# Tuning a minibinder for a phage tail assembly chaperone

The starting design is an 88-residue minibinder with three helices, and modeling gives it no reliable placement on its target. That target is a phage XkdN-like tail assembly chaperone (TAC) from Bacillota, and the sequence used may be just one domain of it. All structures and binding effects described here are computed, not measured.

Target sequence: MKMDTKQTKETPKKVTLKELIARKHEIEDQKNAKKDLYIKSLDGVITVEKPSRELCIDAMDMGAADGDKYLVYSCVIEPNLKDTELQKAYGCAEPMDIVEKIFESGEITQIAKACVFLAGYGDSVKMVDDIKN

Starting binder sequence: ERGEFKYLDFKIVLRFYLRGRASIEDIEEFLEMNQDFIEISIEEIEEVDPDDEELLAELRENLRELIRRYEENRRIFRRLRREERRRQ

Predicted starting complex, target first:
């Protein structure tokens, strides 16, 4: 039995200076990307924003557990985790306690990973030779 | 950024201070936020139905933890302030 081959274009087209100038607003909008994440333990959706480069560097410098908490606390924009009434309702002694009060330990790791993936950490860049195969 | 350190945890603000990215004043602002949490907690207790014994017990335990953490953080802050003045 013969299978159909669904090969895409062998070489992606080169990005030009003219194209970058023309796409300025589009590219600037992509830098402000937001994503909705489904959280199983909450059976609901939260919204995260793309972390800045500085935020990512600071998080990596803190170590895995503290860095993940810092990313989640900083990147979740809906609901507002910085709300004092929310923090008091969950018995927080310090503002960032809210992250561990609301989310399961594994969810904190996965949210943080999603945030850094949104910022391009992961499979965002490949050598052209690796694509052809 | 600077000016938002009071919305973090004490150990994170302290980490930034030790690396020269936060000032002693940023730590002091964090302590002021701790005091705000304590004040809010006291107000919450005053507003609870006195017959709701379970909620009162929970709120009072939360208040004790807030005070305990504040006192520990204040002790660290005072040590750091003394050390900074000695280096000037």
């Amino acid at each position: 039995m013969k299978m159909d081959t669904k090969q895409t274009k062998e070489t992606p087209k080169k990005v030009t200076l003219k194209e970058l100038i023309a796409r300025k607003h589009e590219i600037e909008d992509q830098k402000n990307a937001k994503k909705d994440l489904y959280i199983k333990s909450l059976d609901g959706v939260i919204t995260v924003e793309k972390p800045s480069r500085e935020l990512c560097i600071d998080a990596m410098d803190m170590g895995a557990a503290d860095g993940d908490k810092y990313l989640v606390y900083s990147c979740v924009i809906e609901p507002n985790l910085k709300d004092t009434e929310l923090q008091k309702a969950y018995g927080c002694a310090e503002p960032m306690d809210i992250v561990e009060k609301i989310f399961e330990s594994g969810e904190i790791t996965q949210i943080a990973k999603a945030c850094v993936f949104l910022a391009g950490y992961g499979d965002s860049v490949k050598m052209v030779d690796d694509i052809k195969n | 950024e600077r000016g938002e350190f009071k919305y973090l945890d004490f150990k994170i603000v302290l980490r930034f201070y030790l690396r020269g990215r936060a000032s002693i004043e940023d730590i002091e602002e964090f302590l002021e936020m701790n005091q705000d949490f304590i004040e809010i907690s006291i107000e919450e207790i005053e507003e609870v139905d006195p017959d709701d014994e379970e909620l009162l017990a929970e709120l009072r335990e939360n208040l004790r933890e807030l005070i305990r953490r504040y006192e520990e953080n204040r002790r660290i802050f005072r040590r750091l302030r003394r050390e900074e003045r000695r280096r000037q």

Each variant is built on the best design so far and compared with it. Replacements are always in the binder, and they carry forward only when the prediction improves.

## The binder's opening loop and three helices

Leu8Tyr + Phe16Gly puts a larger ring in the opening loop and removes one from helix 1. Without a dependable starting pose, neither original residue has known partners. Predicted affinity after the pair stands below that of the starting design. The variant's placement is also uncertain. Glycine may weaken the helix, but the two effects cannot be separated.

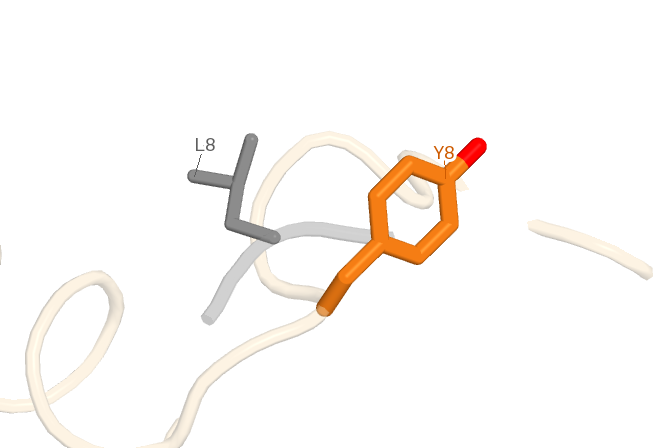
Leu8Tyr, with the old binder laid onto the new pose, the old side chain gray and the new one orange; target residues, blue in close-ups, are too distant to appear. The close-ups each come from a single predicted structure, whose polar contacts are dashed; only those that persist from model to model count as bonds in the text.

Ser41Asp adds a negative charge to helix 2, at a serine with no assignable contacts. In this variant, predicted recognition of the target is poorer than in the starting design. The binder still has no settled position, so contacts cannot explain the loss.

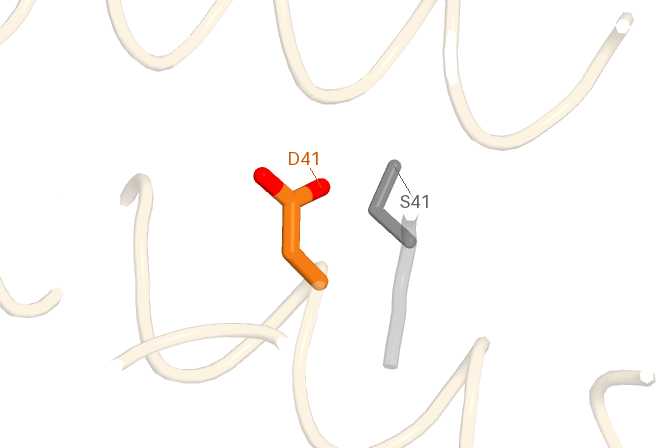
Ser41Asp, with the old binder laid onto the new pose and no target residue near enough to draw.

Asn62Tyr + Arg69Lys alters two helix 3 residues whose partners are likewise unknown. Should these replacements be made, recognition is expected to deteriorate. No trustworthy pose emerges to show whether the bulky ring or the different basic group is responsible.

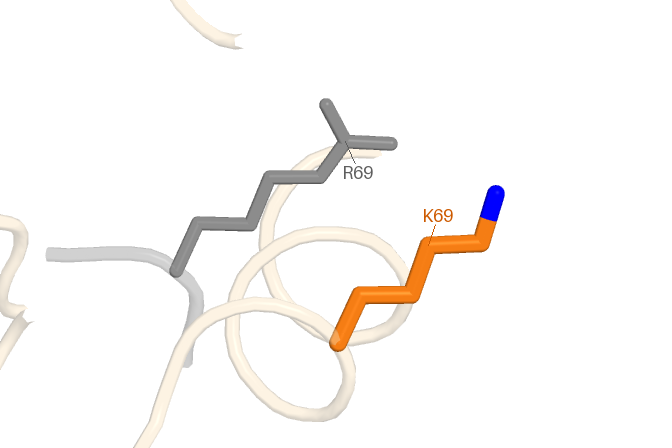
Arg69Lys, with the old binder superimposed on the new pose and no target residue in range.

Leu8Asn + Glu44Asp makes the loop position polar and shortens an acid in helix 2, again with no established contacts to go on. If the binder is given this pair, it is predicted to bind worse. Its placement stays unresolved, as does the reason.

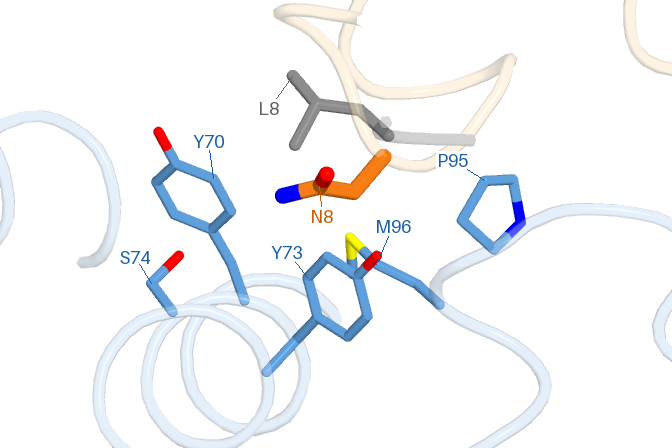
Leu8Asn, shown with target Tyr70, Tyr73, Ser74, Pro95 and Met96.

Asn34Arg exchanges a short, neutral helix 2 side chain with no defined partner for a long, positive one. When it is modeled, the complex is greatly stabilized. The binder now takes a well-defined position, with Arg34 lying against target Glu94 and forming a salt bridge, a close pairing of opposite charges. Arginine's reach and charge plausibly help it engage this target loop. Asn34Arg is carried forward.

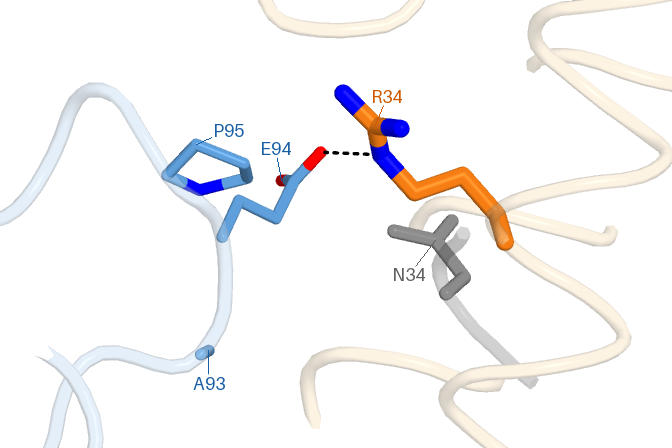
Asn34Arg, shown with target Ala93, Glu94 and Pro95.

Glu71Arg reverses the charge of a helix 3 residue that makes no lasting contact with the target. Introducing it keeps predicted affinity about where it is. The arginine finds no steady partner either, which probably explains the indifference, and the variant is set aside.

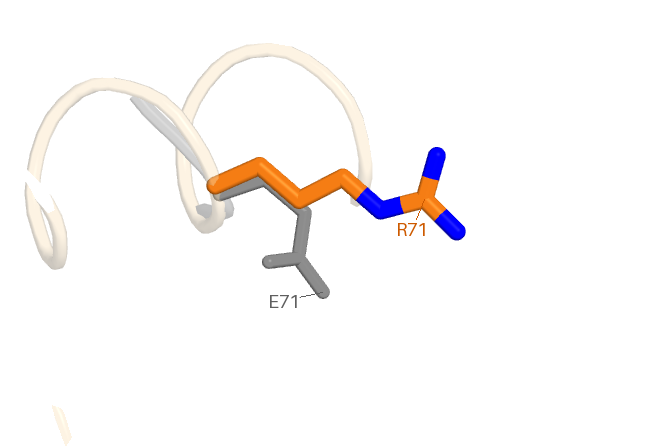
Glu71Arg, with no target residue close enough to be shown.

## The target's Met62 patch and Glu94 loop

Phe16Ala trims a helix 1 ring that rests on target Asp58, Met62 and Tyr70. Computed affinity after this replacement stands far below that of the best design so far. The binder loses its defined placement. Alanine's methyl group presumably cannot cover the surface that phenylalanine buries, and because this replacement comes alone, the loss belongs to position 16.

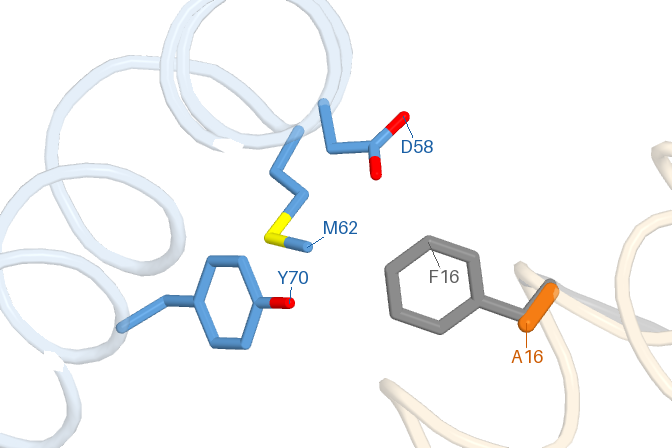
Phe16Ala, with the variant laid onto the earlier design's pose beside target Asp58, Met62 and Tyr70.

Asn62Met + Leu66Ile changes helix 3, where Asn62 hydrogen-bonds to the backbone of target Gly91 and Leu66 lies against target Glu94. In this variant, modeled recognition is poorer than in the best design so far.

Binder Met62 touches Gly91 without the hydrogen bond, Ile66 meets target Ala93, and the pose shifts. The opening loop gains contacts with target Tyr73, Lys82 and Glu94, but binder Arg34 and Arg69 lose their salt bridges to Glu94, and binder Phe37 leaves target Pro95. The lost interactions seem to outweigh the new ones.

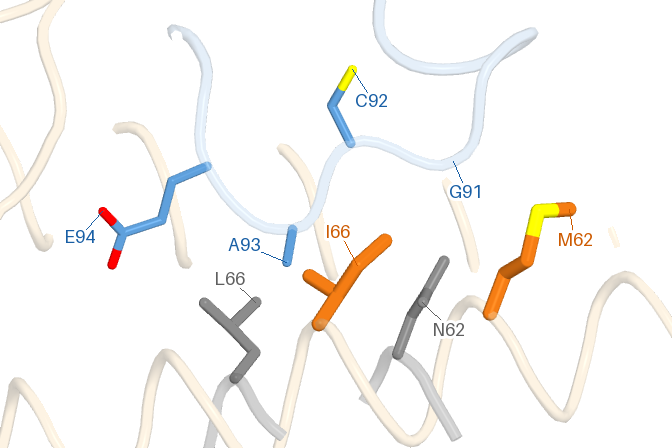
Asn62Met + Leu66Ile, shown with target Gly91, Cys92, Ala93 and Glu94.

Phe30Tyr + Leu55Ala adds a hydroxyl to a helix 2 ring that only grazes target Glu94, and shortens a helix 3 leucine with no stable target contact. Should both be made, recognition is predicted to improve.

Tyr30 hydrogen-bonds to Glu94, and the binder repositions. Its Tyr7 makes a backbone hydrogen bond to target Tyr73 and leans on target Lys82, while its Asp9 meets Glu94. In exchange, binder Arg34 leaves Glu94 and Phe37 leaves target Pro95. The previous variant shifts similarly without benefit, so the tyrosine's hydrogen bond is an attractive explanation, although it is not tested alone. Both replacements are kept.

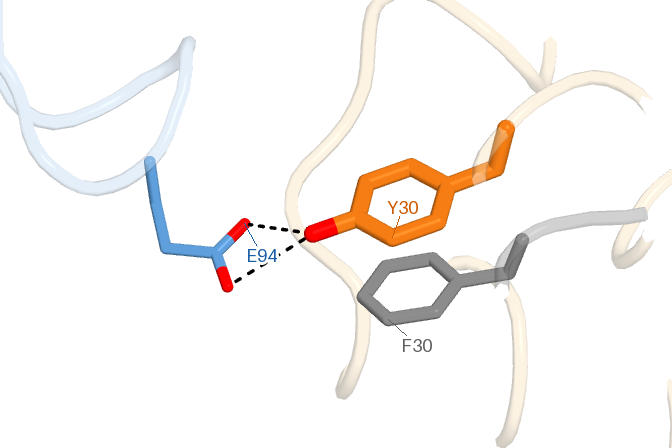
Phe30Tyr, shown with target Glu94.

Phe10Thr + Leu66Ala shrinks two hydrophobic residues. Phe10 bonds through its backbone to target Glu94, and Leu66 now sits against target Ala93. If the binder is given this pair, it is expected to bind far worse.

The contacts do not readily explain this. Both original interactions survive, Thr10 adds a hydrogen bond to Glu94, and helix 3 gains contacts with target Gly91, Glu94 and Asp97, although binder Phe37 pulls away from target Thr84 and Gln87. The large side chains may support the binder's own fold, in which case extra contacts would be poor compensation.

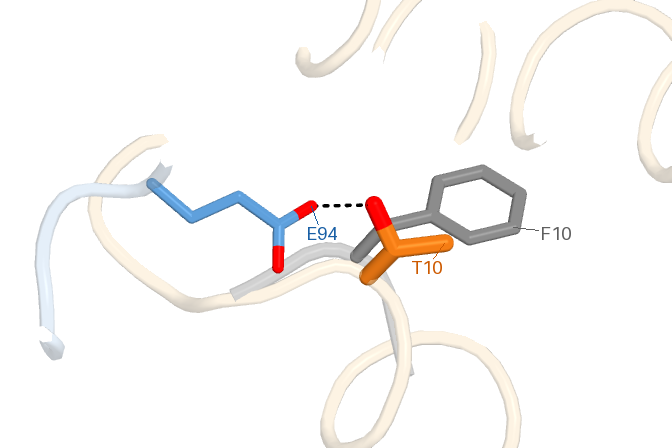
Phe10Thr, shown with target Glu94.

## The surfaces around target Lys88 and Met96

Leu8Phe + Ser41Lys + Glu44Arg touches two regions. Leu8 nestles among target Tyr70, Tyr73 and Met96, while Ser41 brushes target Lys88 and Glu44 lies along that lysine in a salt bridge. When the three are modeled together, the complex is strongly destabilized.

Phe8 retains the leucine's partners and adds target Lys82. Lys41 only skims Lys88 and Gly91 of the target, and Arg44 has no steady partner. Placing positive charges near Lys88 while removing its acidic partner is a likely cause, though the larger ring could contribute.

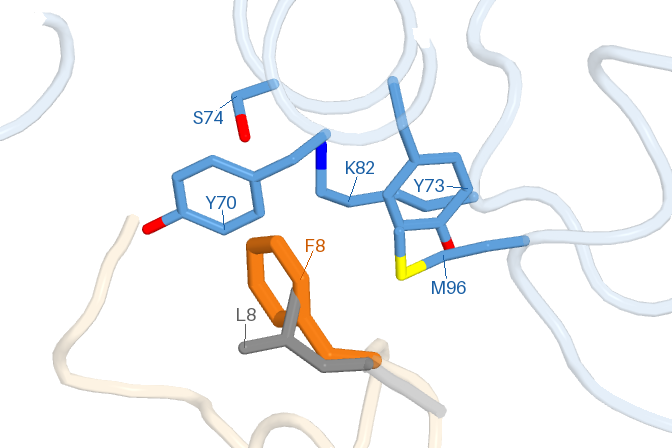
Leu8Phe, shown with target Tyr70, Tyr73, Ser74, Lys82 and Met96.

Phe37Leu + Glu44Lys replaces the same acid, along with a helix 2 ring that spreads over target Thr84, Gln87 and Lys88. Introducing the pair sharply lowers predicted affinity. Leu37 scarcely reaches Thr84 and Lys44 makes no persistent contact, though binder Arg34 gains a hydrogen bond to the backbone of target Cys92. Reduced packing and charge reversal may both matter, and a positive residue at position 44 again accompanies a large loss.

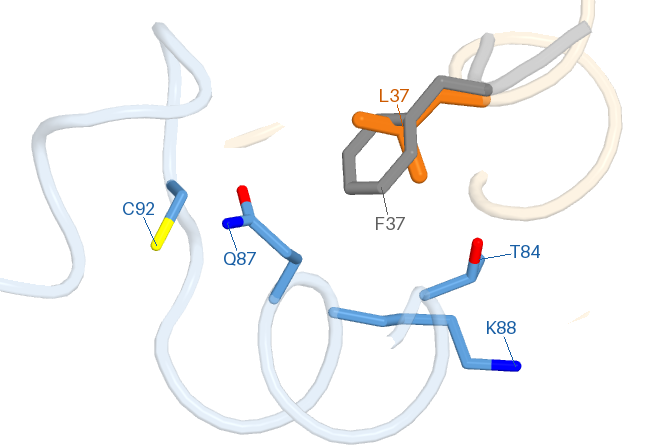
Phe37Leu, shown with target Thr84, Gln87, Lys88 and Cys92.

Ile12Leu + Asn62Asp + Glu71Arg combines a change of shape with changes of charge. Ile12 presses on target Met62 and Met96, binder Asn62 now lightly touches target Gly91, and Glu71 has no regular partner. Predicted affinity after these replacements stands above that of the best design so far, and all three are carried forward.

The new residues have the same partners as the old, while binder Ile40 and Arg69 lose packing against target Lys88 and Glu94, respectively. The contacts therefore leave the gain unexplained. Leucine may suit the helix or the flexible methionines better, whereas Glu71Arg alone makes little difference in the earlier design.

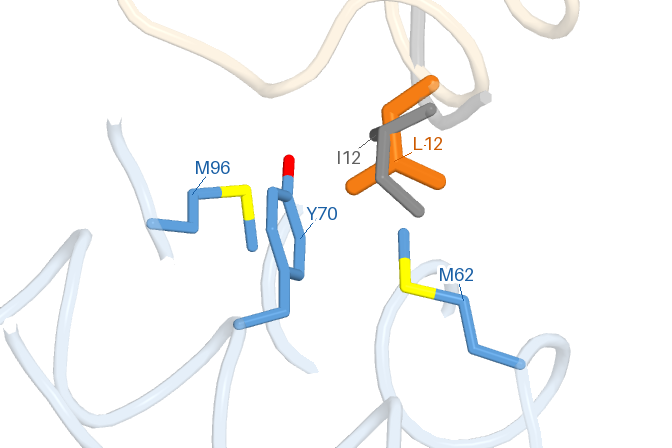
Ile12Leu, shown with target Met62, Tyr70 and Met96.

Arg19Gln + Ser41His + Glu44Ser replaces the salt-bridge partners of target Asp61 and Lys88, together with the serine that also rests on Lys88. In this variant, computed recognition is about equal to that of the best design so far, and it is not adopted.

Gln19 loses steady contact, and binder Arg15 also gives up its salt bridge to Asp61. His41 and Ser44 both lie against Lys88, with Ser44 hydrogen-bonding to it. Unless gains are masking losses, the Asp61 bridges seem dispensable and a neutral polar partner can serve Lys88.

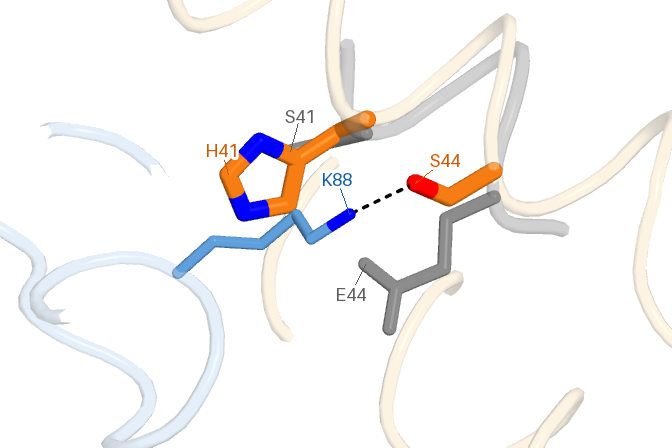
Glu44Ser + Ser41His, shown with target Lys88.

## Binder positions 34 and 16 and their surroundings

Arg34Lys keeps the charge of a residue that now hydrogen-bonds to the backbone of target Ala93 and lies against target Pro95. Should it be made, predicted recognition deteriorates. Lysine preserves the hydrogen bond but loses the proline contact. This suggests that arginine's broad, flat end supplies packing that charge alone cannot.

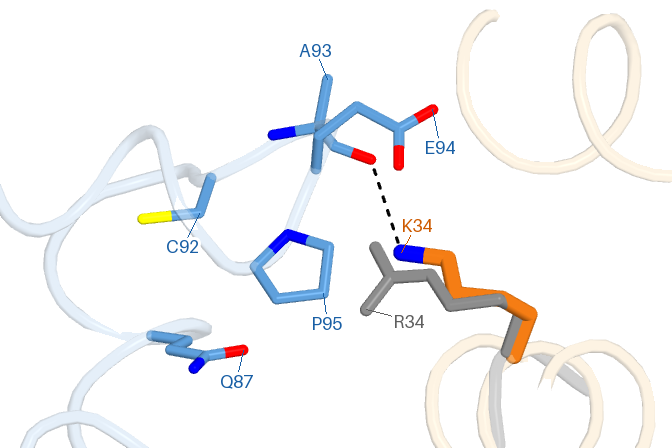
Arg34Lys, shown with target Gln87, Cys92, Ala93, Glu94 and Pro95.

Phe16Met + Arg21Gln changes the ring that covers target Asp58 and Met62, plus a loop arginine that forms salt bridges with target Glu54 and Asp58. Given this pair, the binder is predicted to bind much worse.

Met16 contacts target Tyr70 instead, and Gln21 hardly reaches Asp58. Binder Arg19 picks up a bridge to Asp58, and Tyr30 and Ile40 gain packing on target Pro95 and Lys88. These additions apparently cannot make up for the ring and the charge, whose separate shares are unknown.

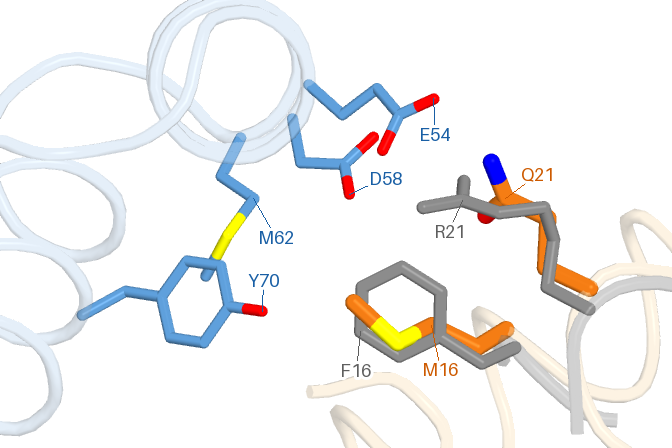
Phe16Met + Arg21Gln, shown with target Glu54, Asp58, Met62 and Tyr70.

Arg34Ile puts a branched hydrocarbon in place of the arginine that engages target Ala93 and Pro95. When it is modeled, the complex is severely destabilized, and the binder can no longer be placed reliably. Isoleucine has neither the reach nor a side-chain hydrogen-bond donor. Taken with asparagine and lysine, it suggests that this position needs both.

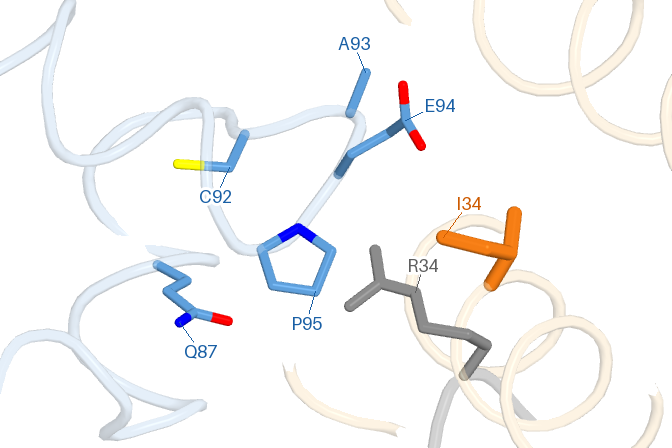
Arg34Ile, shown with target Gln87, Cys92, Ala93, Glu94 and Pro95.

Phe5Leu + Phe16Asp replaces a loop ring with no consistent target contact and the ring on target Asp58 and Met62. Introducing them greatly lowers computed affinity and leaves the pose uncertain. An aspartate would sacrifice hydrophobic surface and could repel Asp58, making position 16 the likelier cause, although Phe5Leu is not tested separately.

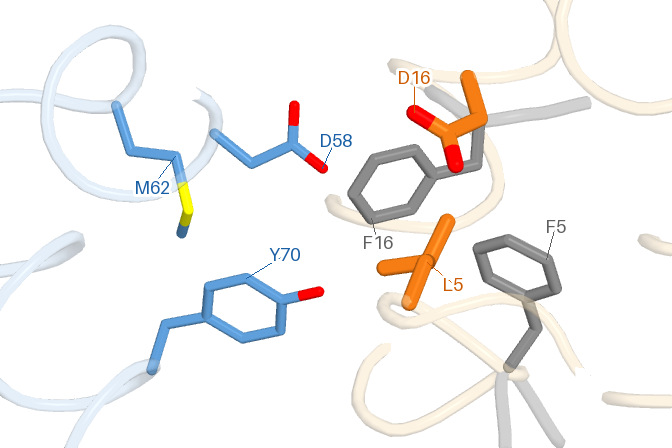
Phe16Asp + Phe5Leu, shown with target Asp58, Met62 and Tyr70.

Asp9Glu + Phe16Arg + Ser41Leu spans the interface. Asp9 touches target Glu94 and Met96 and hydrogen-bonds to the Met96 backbone, close to the like charges of Glu94 and Asp97. Phe16 covers target Asp58 and Met62, and Ser41 meets target Lys88. Predicted affinity after this set stands far below that of the best design so far.

No dependable pose remains to interpret. Arginine might in principle pair with Asp58, but the result fits a preference for phenylalanine at position 16. The other replacements may add to the loss.

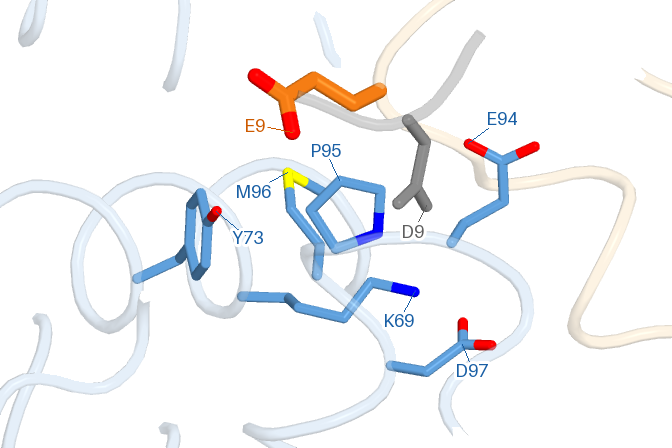
Asp9Glu, shown with target Lys69, Tyr73, Glu94, Pro95, Met96 and Asp97.

## The whole interface

The best design overall carries Ile12Leu + Phe30Tyr + Asn34Arg + Leu55Ala + Asn62Asp + Glu71Arg. It is predicted to bind far better than the starting design, and its interface is modeled with confidence.

Final binder sequence: ERGEFKYLDFKLVLRFYLRGRASIEDIEEYLEMRQDFIEISIEEIEEVDPDDEEALAELREDLRELIRRYRENRRIFRRLRREERRRQ

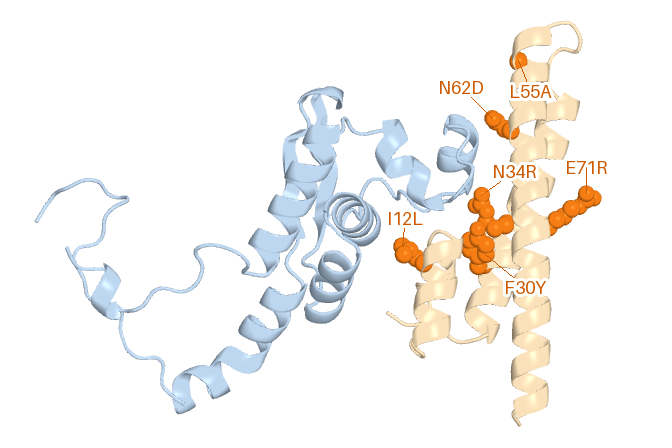
The whole final complex, with the target pale blue, the binder pale orange and side chains that differ from the start as orange spheres.

The predictions most clearly favor arginine at binder position 34 and phenylalanine at 16, since single replacements support both. Arginine reaches the backbone of target Ala93 while lying against Pro95, and phenylalanine covers target Asp58 and Met62. Around target Glu94, the favored design offers hydrogen-bond donors and positive charge through Tyr30, the Phe10 backbone and Arg69.

Evidence for the remaining positions comes from combined replacements and is less certain. It favors hydrophobic binder residues at 8 and 12 against the target's tyrosines and methionines, bulky ones at 10 and 66, and an aromatic ring at 37 over target Thr84, Gln87 and Lys88. It also favors a positive residue at 21 facing target Glu54 and Asp58, and glutamate, or perhaps a neutral hydrogen-bond partner, at 44 facing Lys88.

The predictions argue against removing the ring at 16, putting a short or nonpolar side chain at 34, shrinking 10 and 66 together, or bringing positive charge toward target Lys88.